# A nanobody against a helix-turn-helix regulator from Oceanospirillales

The nanobody covers a largely helical face of this helix-turn-helix transcriptional regulator, where aromatic and aliphatic side chains lie among polar ones. Every structure here is a prediction, and the verdicts on binding are computed from those structures, not measured.

Target: MQFSVFIQKHGDDEVAAMLGVKKRTVSSWRRMERAPTPEQAYNIIEKTQQVVDWQGIYQPYVTYRKRQKSKKQSMLTQHNTQQTTNKH

Starting nanobody: QVQLVEYGGGSVQAGGYLRLSCVASGSIRSIKMMGWYRQAPGKERELVASIMSFSHKYYADSVKGRFTISRDNAKNTVYLQMNSLKPEDTAVYYCAAVAFGDGISLYWGQGTQVTVSS

Predicted starting complex, target first:
């Protein structure tokens, strides 16, 4: 499960109490303003019993930042990106 | 850019053991966490074990006491020692890494099959 979805379902106060962090920290994670540190990620995985794992914590930030970078590059410069080879 | 390659999968009888290794290459300095996911047929992928440092590790409840994760920094390799294997451990095992460079990146290996016969 994505961490932002988990926070939305339980609410900031419940998640803050569960994880032993301040409510404003939880809201910053929910809004993707800040990503959890590695140490915070281990606590999230443990306290949620792996309902939220690494992929659920970090993949949304990877996807969001990639989309924002792509939008800005597309808007500001129209350049032919050299065809990239297979990524896998 | 990071590449992850798994080794050591195979078939064993229940009660047996296997050791998986995952070799990381490329821009490896930013990797903060490495670990193993597994996916059994018809099931969702689950985090099995992860390591951030020698003393900071995570294990799923289903493998605690049977599996051990370790890291060799000189070889950029993470190991999963799997003891007392059960048919329920049958899955494709994926190496995974999280890197914290200019941004956050997730990397995945291609997977290695582990089959445990009863």
């Amino acid at each position: 499960m994505q961490f932002s979805v988990f926070i939305q379902k339980h609410g900031d106060d419940e998640v803050a109490a569960m994880l032993g962090v301040k409510k404003r920290t939880v809201s910053s994670w929910r809004r993707m303003e800040r990503a959890p540190t590695p140490e915070q990620a281990y606590n999230i995985i443990e306290k949620t019993q792996q309902v939220v794992d690494w992929q659920g914590i970090y993949q949304p930030y990877v996807t969001y930042r990639k989309r924002q970078k792509s939008k800005k590059q597309s808007m500001l410069t129209q350049h032919n990106t050299q065809q990239t080879t297979n990524k896998h | 850019q990071v590449q992850l390659v798994e080794y050591g999968g195979g078939s064993v009888q229940a009660g047996g053991y296997l050791r998986l290794s995952c070799v990381a290459s490329g821009s490896i300095r930013s990797i903060k966490m490495m670990g193993w996911y597994r996916q059994a047929p018809g099931k969702e992928r689950e985090l099995v074990a992860s390591i951030m440092s020698f003393s900071h590790k995570y294990y799923a409840d289903s493998v605690k006491g049977r599996f051990t994760i370790s890291r060799d920094n000189a070889k950029n390799t993470v190991y999963l020692q799997m003891n007392s294997l059960k048919p329920e451990d049958t899955a494709v095992y994926y190496c995974a890494a999280v890197a914290f460079g200019d941004g956050i990146s997730l990397y995945w290996g291609q997977g290695t099959q582990v089959t445990v016969s009863s």

Numbering is sequential along each chain. The starting binder covers the target's Pro38, Tyr42, Trp54 and Tyr58 with its CDR loops, while framework Tyr37 hydrogen-bonds to the target's Asp53. Each mutant carries substitutions in the binder and is compared with the parent, the best design so far.

## Y58F and L106P

The binder's Tyr58 (CDR2) touches target Ile45 and hydrogen-bonds to Gln50; its Leu106 (CDR3) rests on target Tyr58 and Gln59. Set against the parent, this mutant is a far weaker predicted binder. No reliable pose emerges. Proline may distort CDR3, but its effect cannot be separated from that of Y58F.

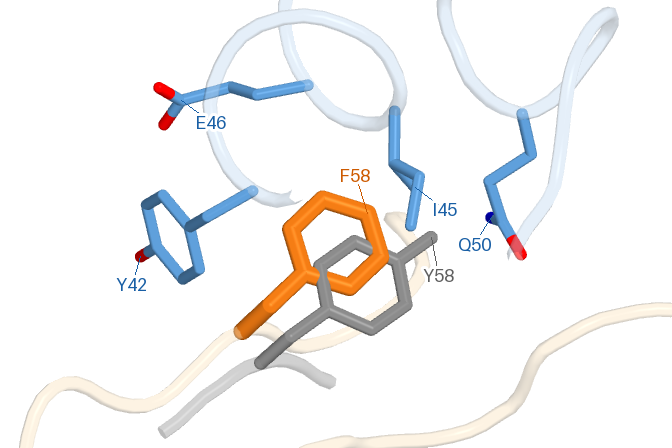
Y58F beside target Ile45 and Gln50, with the old side chain gray, the new one orange and target residues blue. Here and below, any dashes link polar atoms that lie close in one sampled model; the text counts only contacts that most of the models share.

## S50T and M52L

In CDR2, Ser50 and Met52 both hydrogen-bond to target Tyr42. Ser50 also touches target Trp54, and Met52 target Pro38 and Glu39. Should these substitutions be adopted, the target is expected to be held about as tightly. The Tyr42 bonds vanish while the other packing survives, so they seem dispensable. The parent stays.

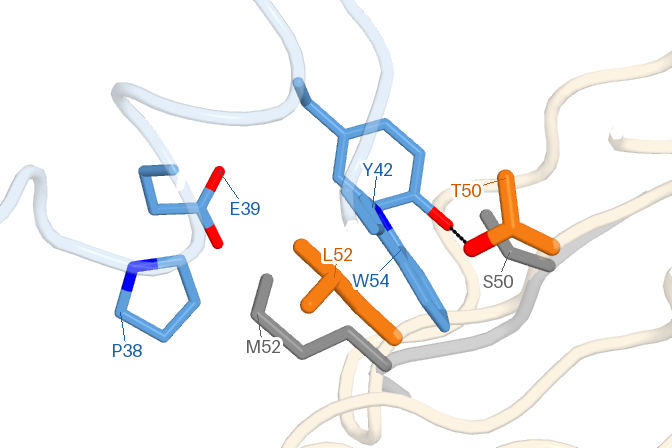
S50T and M52L with target Pro38, Glu39, Tyr42 and Trp54.

## Y58F and L106Q

The binder's Tyr58, next to target Ile45 and Gln50, again changes alongside Leu106, next to target Tyr58 and Gln59. Modelled with the target, the mutant seems a much weaker binder. Again there is no dependable pose. Polar glutamine may be a poor replacement for leucine's packing, though Y58F could also contribute.

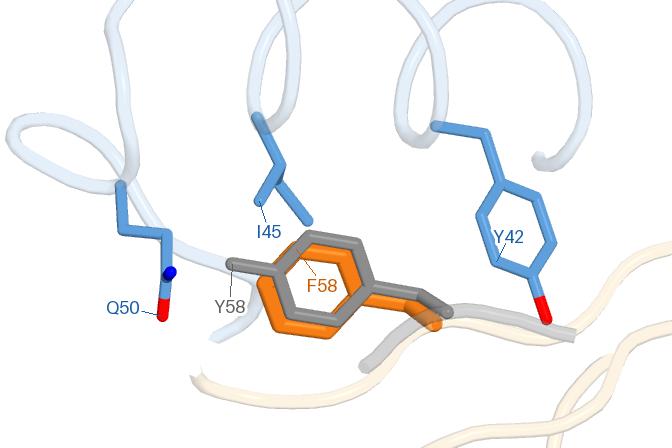
Y58F near target Tyr42, Ile45 and Gln50.

## M52F and H56K

In CDR2, Met52 lies across target Pro38, Glu39 and Tyr42, and His56 touches the last two. My read is a probable gain in predicted affinity, and this mutant becomes the parent. Both new side chains pack on target Tyr42. The binder's Phe54 now reaches target Pro38, and its Ser50 hydrogen-bonds to target Trp54. Aromatic packing and a resettled CDR2 may explain the gain, which belongs to the pair.

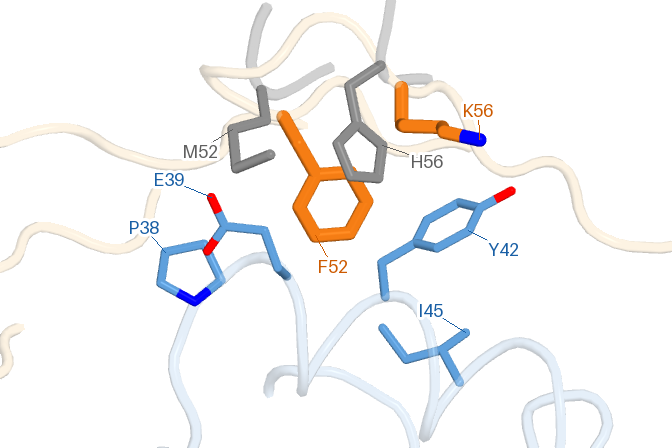
M52F and H56K with target Pro38, Glu39 and Tyr42.

## A96E and I104L

In CDR3, Ala96 sits against target Trp54, and Ile104 against target Tyr58 and Tyr61. This variant is computed to bind more weakly than its parent. Leu104 adds target Val62, but Glu96 puts a carboxylate against the tryptophan, where shedding water is plausibly costly.

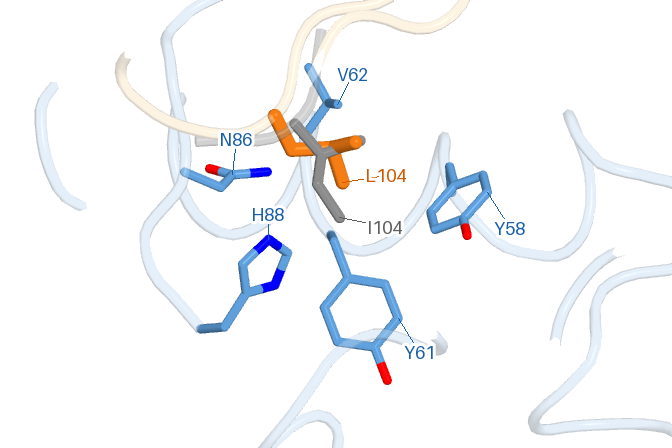
I104L near target Tyr58, Tyr61 and Val62, with the old binder overlaid on the new pose.

## K56L and S105F

Lys56 in CDR2 leans on target Tyr42, while Ser105 in CDR3 has no regular partner. With these substitutions, the predicted hold on the target weakens. Leu56 touches target Glu39 and Tyr42, and Phe105 only grazes target Val62. The binder's Phe54 leaves target Pro38 and Glu39, which may outweigh the added hydrophobic surface.

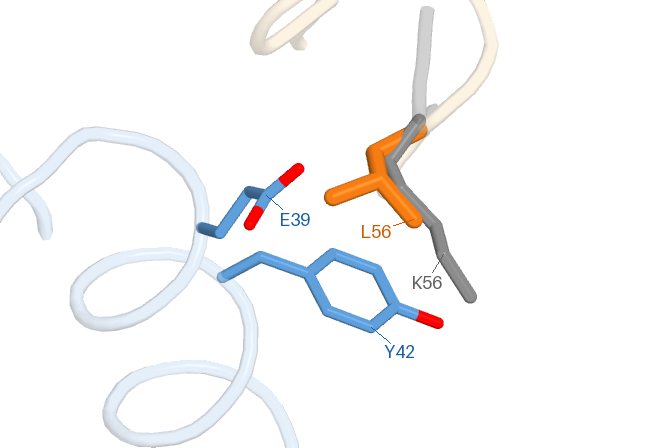
K56L near target Glu39 and Tyr42, with the old binder overlaid on the new pose.

## A97L and I104M

In CDR3, Ala97 brushes target Trp54, and Ile104 packs against target Tyr58 and Tyr61. In the modelled complex, the mutant appears far weaker. No trustworthy pose is found, so contacts offer no explanation, although leucine could crowd the base of the loop.

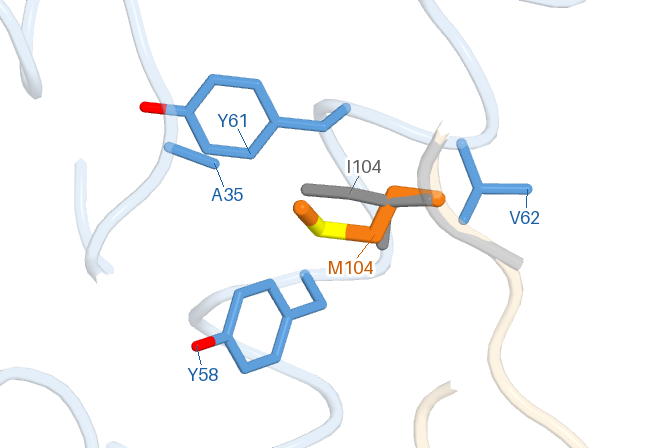
I104M near target Tyr58, Tyr61 and Val62.

## G103E and S105E

In CDR3, Gly103 only skims target Arg65, and Ser105 makes no lasting contact. I read the prediction as a likely gain in affinity, and both substitutions are carried forward. Glu103 forms a salt bridge with target Arg65 and packs on Lys69, while Glu105 lies lightly against target Val62 and Lys66. Acidic side chains probably complement this basic stretch of helix.

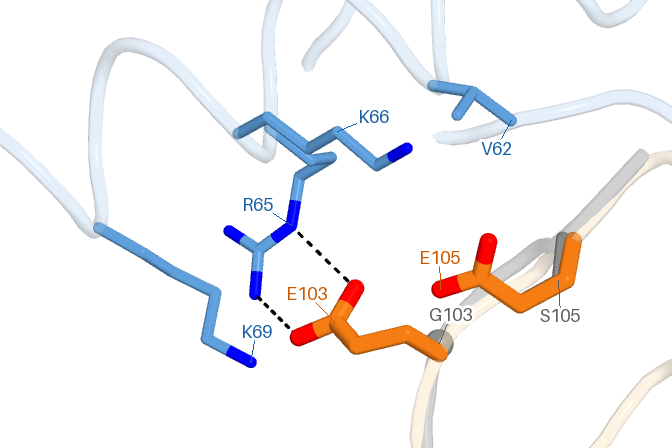
G103E and S105E with target Val62, Arg65, Lys66 and Lys69.

## S50I and Y58I

The binder's Ser50 hydrogen-bonds to target Trp54, and its Tyr58 touches target Ile45 and bonds to Gln50. Against the parent, the mutant is a roughly equivalent predicted binder and is not kept. Ile50 packs on target Trp54, Ile58 spans target Tyr42, Ile45 and Gln50, and the backbone of binder Tyr59 bonds to that glutamine. New contacts may simply balance the lost ones.

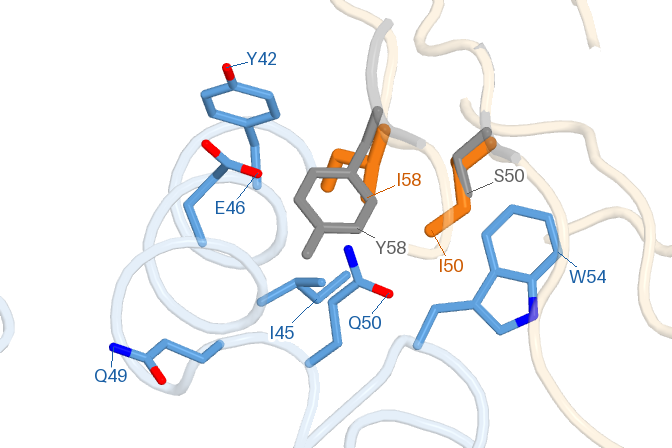
S50I and Y58I with target Tyr42, Ile45, Gln50 and Trp54.

## F52L and Y59R

In CDR2, Phe52 packs on target Tyr42, and Tyr59 just reaches target Gln50. Should both change, the target is predicted to be held more weakly. Leu52 touches target Pro38, Glu39 and Tyr42, but Arg59 finds no steady partner. The binder loses its Ser50 bond to target Trp54 and its Phe54 contact with target Pro38. Both arrived with Phe52, hinting that the ring helps position CDR2.

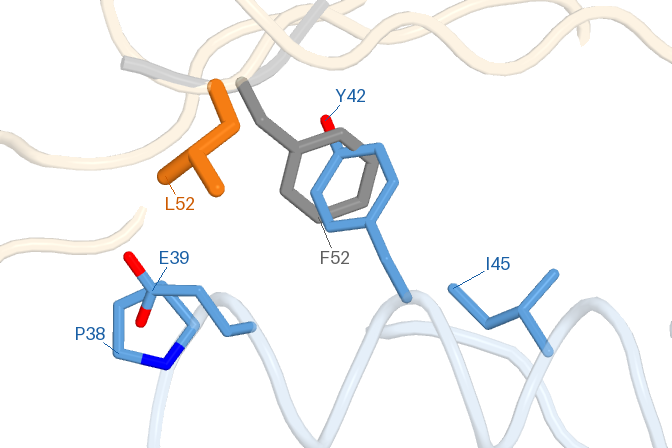
F52L with target Pro38, Glu39 and Tyr42.

## A96E and E103D

The binder's Ala96 touches target Trp54, and its Glu103 pairs with target Arg65 and lies along Lys69. Modelled in complex, this variant looks much weaker. Asp103 bridges to both basic residues, but Glu96 hardly touches target Trp54, binder Tyr37 loses its bond to target Asp53, and binder Phe54 leaves target Pro38 and Glu39. Glu96, now in a second weakened mutant, is the likelier cause.

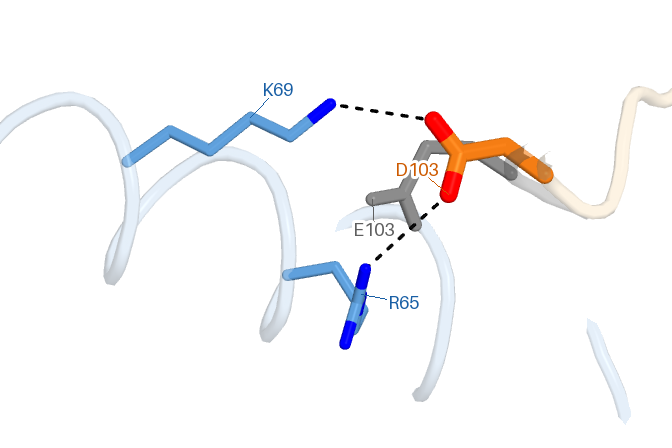
E103D with target Arg65 and Lys69.

## M33L and Y58R

Met33 in CDR1 touches target Pro38, Trp54 and Tyr58, while the binder's Tyr58 meets target Ile45 and Gln50. My read of the model is probably no real difference in affinity, so the parent stands. Leu33 retains only target Trp54, and Arg58 lies against target Ile45 and Glu46. A positive charge near that glutamate may offset the lost packing.

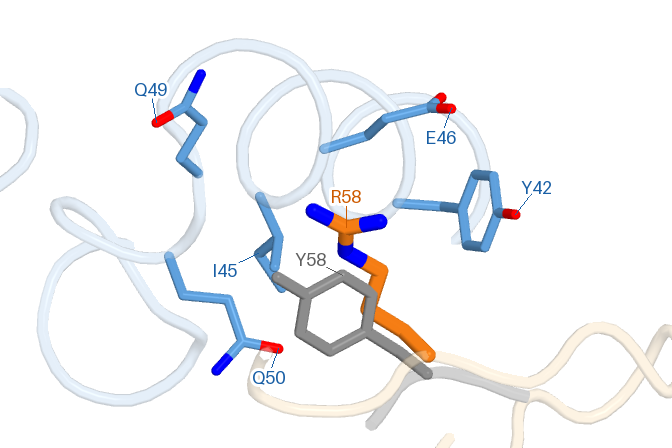
Y58R near target Ile45, Glu46 and Gln50.

## M33F and I104M

The binder's Met33 sits among target Pro38, Trp54 and Tyr58, and its Ile104 covers target Tyr58, Tyr61 and Val62. Compared with the parent, this is a far weaker predicted binder. Met104 keeps its partners and adds a backbone bond to target Arg65. Phe33 touches target Ala41 and Trp54 but misses Pro38 and Tyr58, and binder Phe54 loses target Pro38 and Glu39. The new ring may be too bulky, though I104M also featured in an earlier large loss.

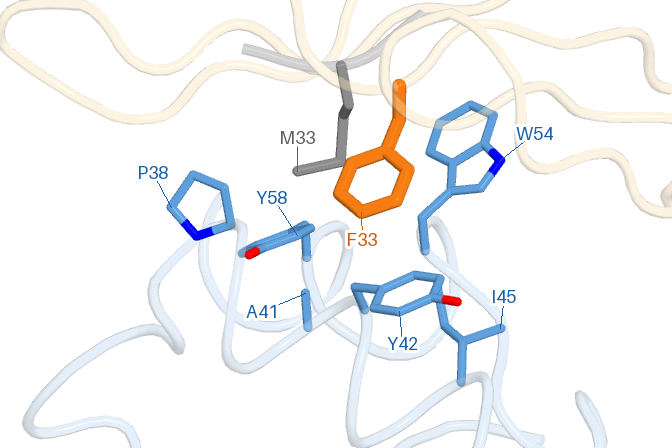
M33F among target Pro38, Ala41, Trp54 and Tyr58.

## F54Y and L106I

Phe54 in CDR2 covers target Pro38 and Glu39, and Leu106 in CDR3 touches target Gln55, Tyr58 and Gln59. If these are adopted, the expected hold on the target is far weaker. Tyr54 has no stable contact, and Ile106 loses target Gln55. An added hydroxyl and a shifted branch are small changes, suggesting that at least one site demands a close fit.

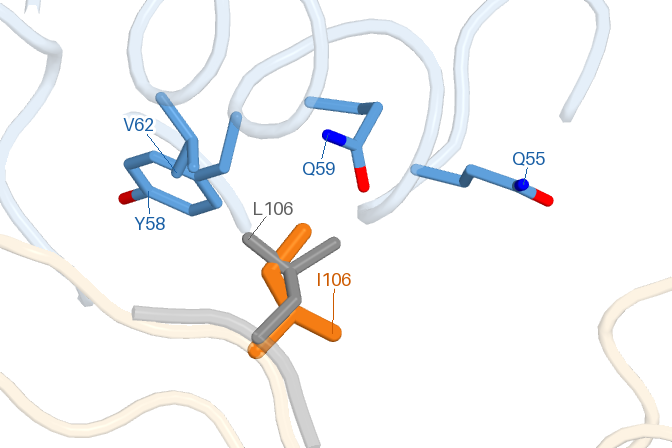
L106I with target Gln55, Tyr58 and Gln59.

## G35H and K57R

Gly35 in CDR1 lightly touches target Trp54, as Lys57 in CDR2 does target Tyr42. In the model, the mutant seems a weaker binder. Arg57 remains marginal, while His35 packs on and hydrogen-bonds to target Trp54. Its bulk may displace the framework, since binder Tyr37 and Leu47 lose packing on target Asp53, and Tyr37 its bond to the target's Gln55 backbone.

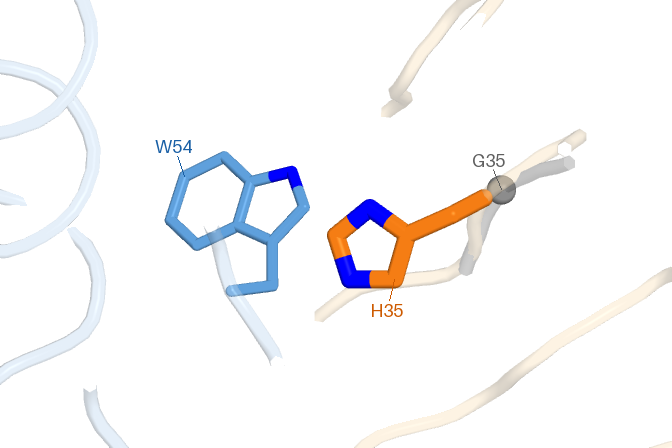
G35H beside target Trp54.

## M33I and Y58I

The binder's Met33 contacts target Pro38, Trp54 and Tyr58, and its Tyr58 contacts target Ile45 and Gln50. I read this as a probable gain in computed affinity, and both substitutions are kept. Ile33 preserves methionine's partners with a less flexible side chain. Ile58 adds target Tyr42, and the backbone of binder Tyr59 bonds to target Gln50. Y58I made no net difference alongside S50I, so the gain may depend on Ile33 or on keeping Ser50.

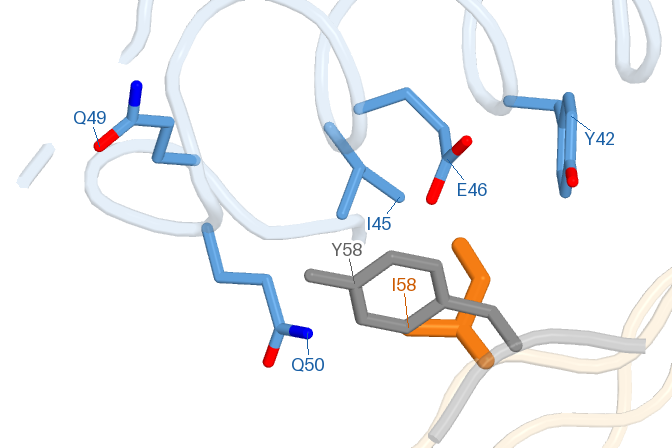
Y58I with target Tyr42, Ile45 and Gln50.

## What the target wants

The best design carries M33I, M52F, H56K, Y58I, G103E and S105E. It has a confidently modelled interface and is predicted to bind far better than the starting nanobody.

Final nanobody: QVQLVEYGGGSVQAGGYLRLSCVASGSIRSIKIMGWYRQAPGKERELVASIFSFSKKIYADSVKGRFTISRDNAKNTVYLQMNSLKPEDTAVYYCAAVAFGDEIELYWGQGTQVTVSS

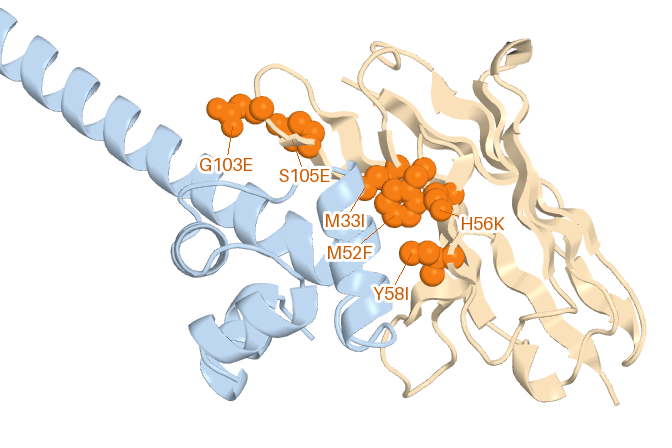
The final complex, with the target pale blue, the binder pale orange and the side chains that differ from the start as orange spheres.

The predictions favor close hydrophobic packing over the target's Pro38, Tyr42, Trp54 and Tyr58. The binder supplies it through aliphatic Ile33, Ile58, Val98, Ile104 and Leu106 and aromatic Phe52, Phe54 and Phe100, with Lys56 lying against target Tyr42. Polar anchors come from binder Tyr37, bonded to target Asp53, and Ser50, bonded to target Trp54. The target's Arg65, Lys66 and Lys69 suit acidic partners, and form salt bridges with binder Glu103 and Glu105 in the final model.

Because substitutions came in pairs, the warnings are provisional. The models disfavor bulk or charge at binder positions 35, 96 and 97 near target Trp54, a ring at 33, and replacing Ile104 or Leu106. They also argue against pulling binder Phe54 off target Pro38, a loss that recurs among the weaker mutants even when they gain contacts elsewhere.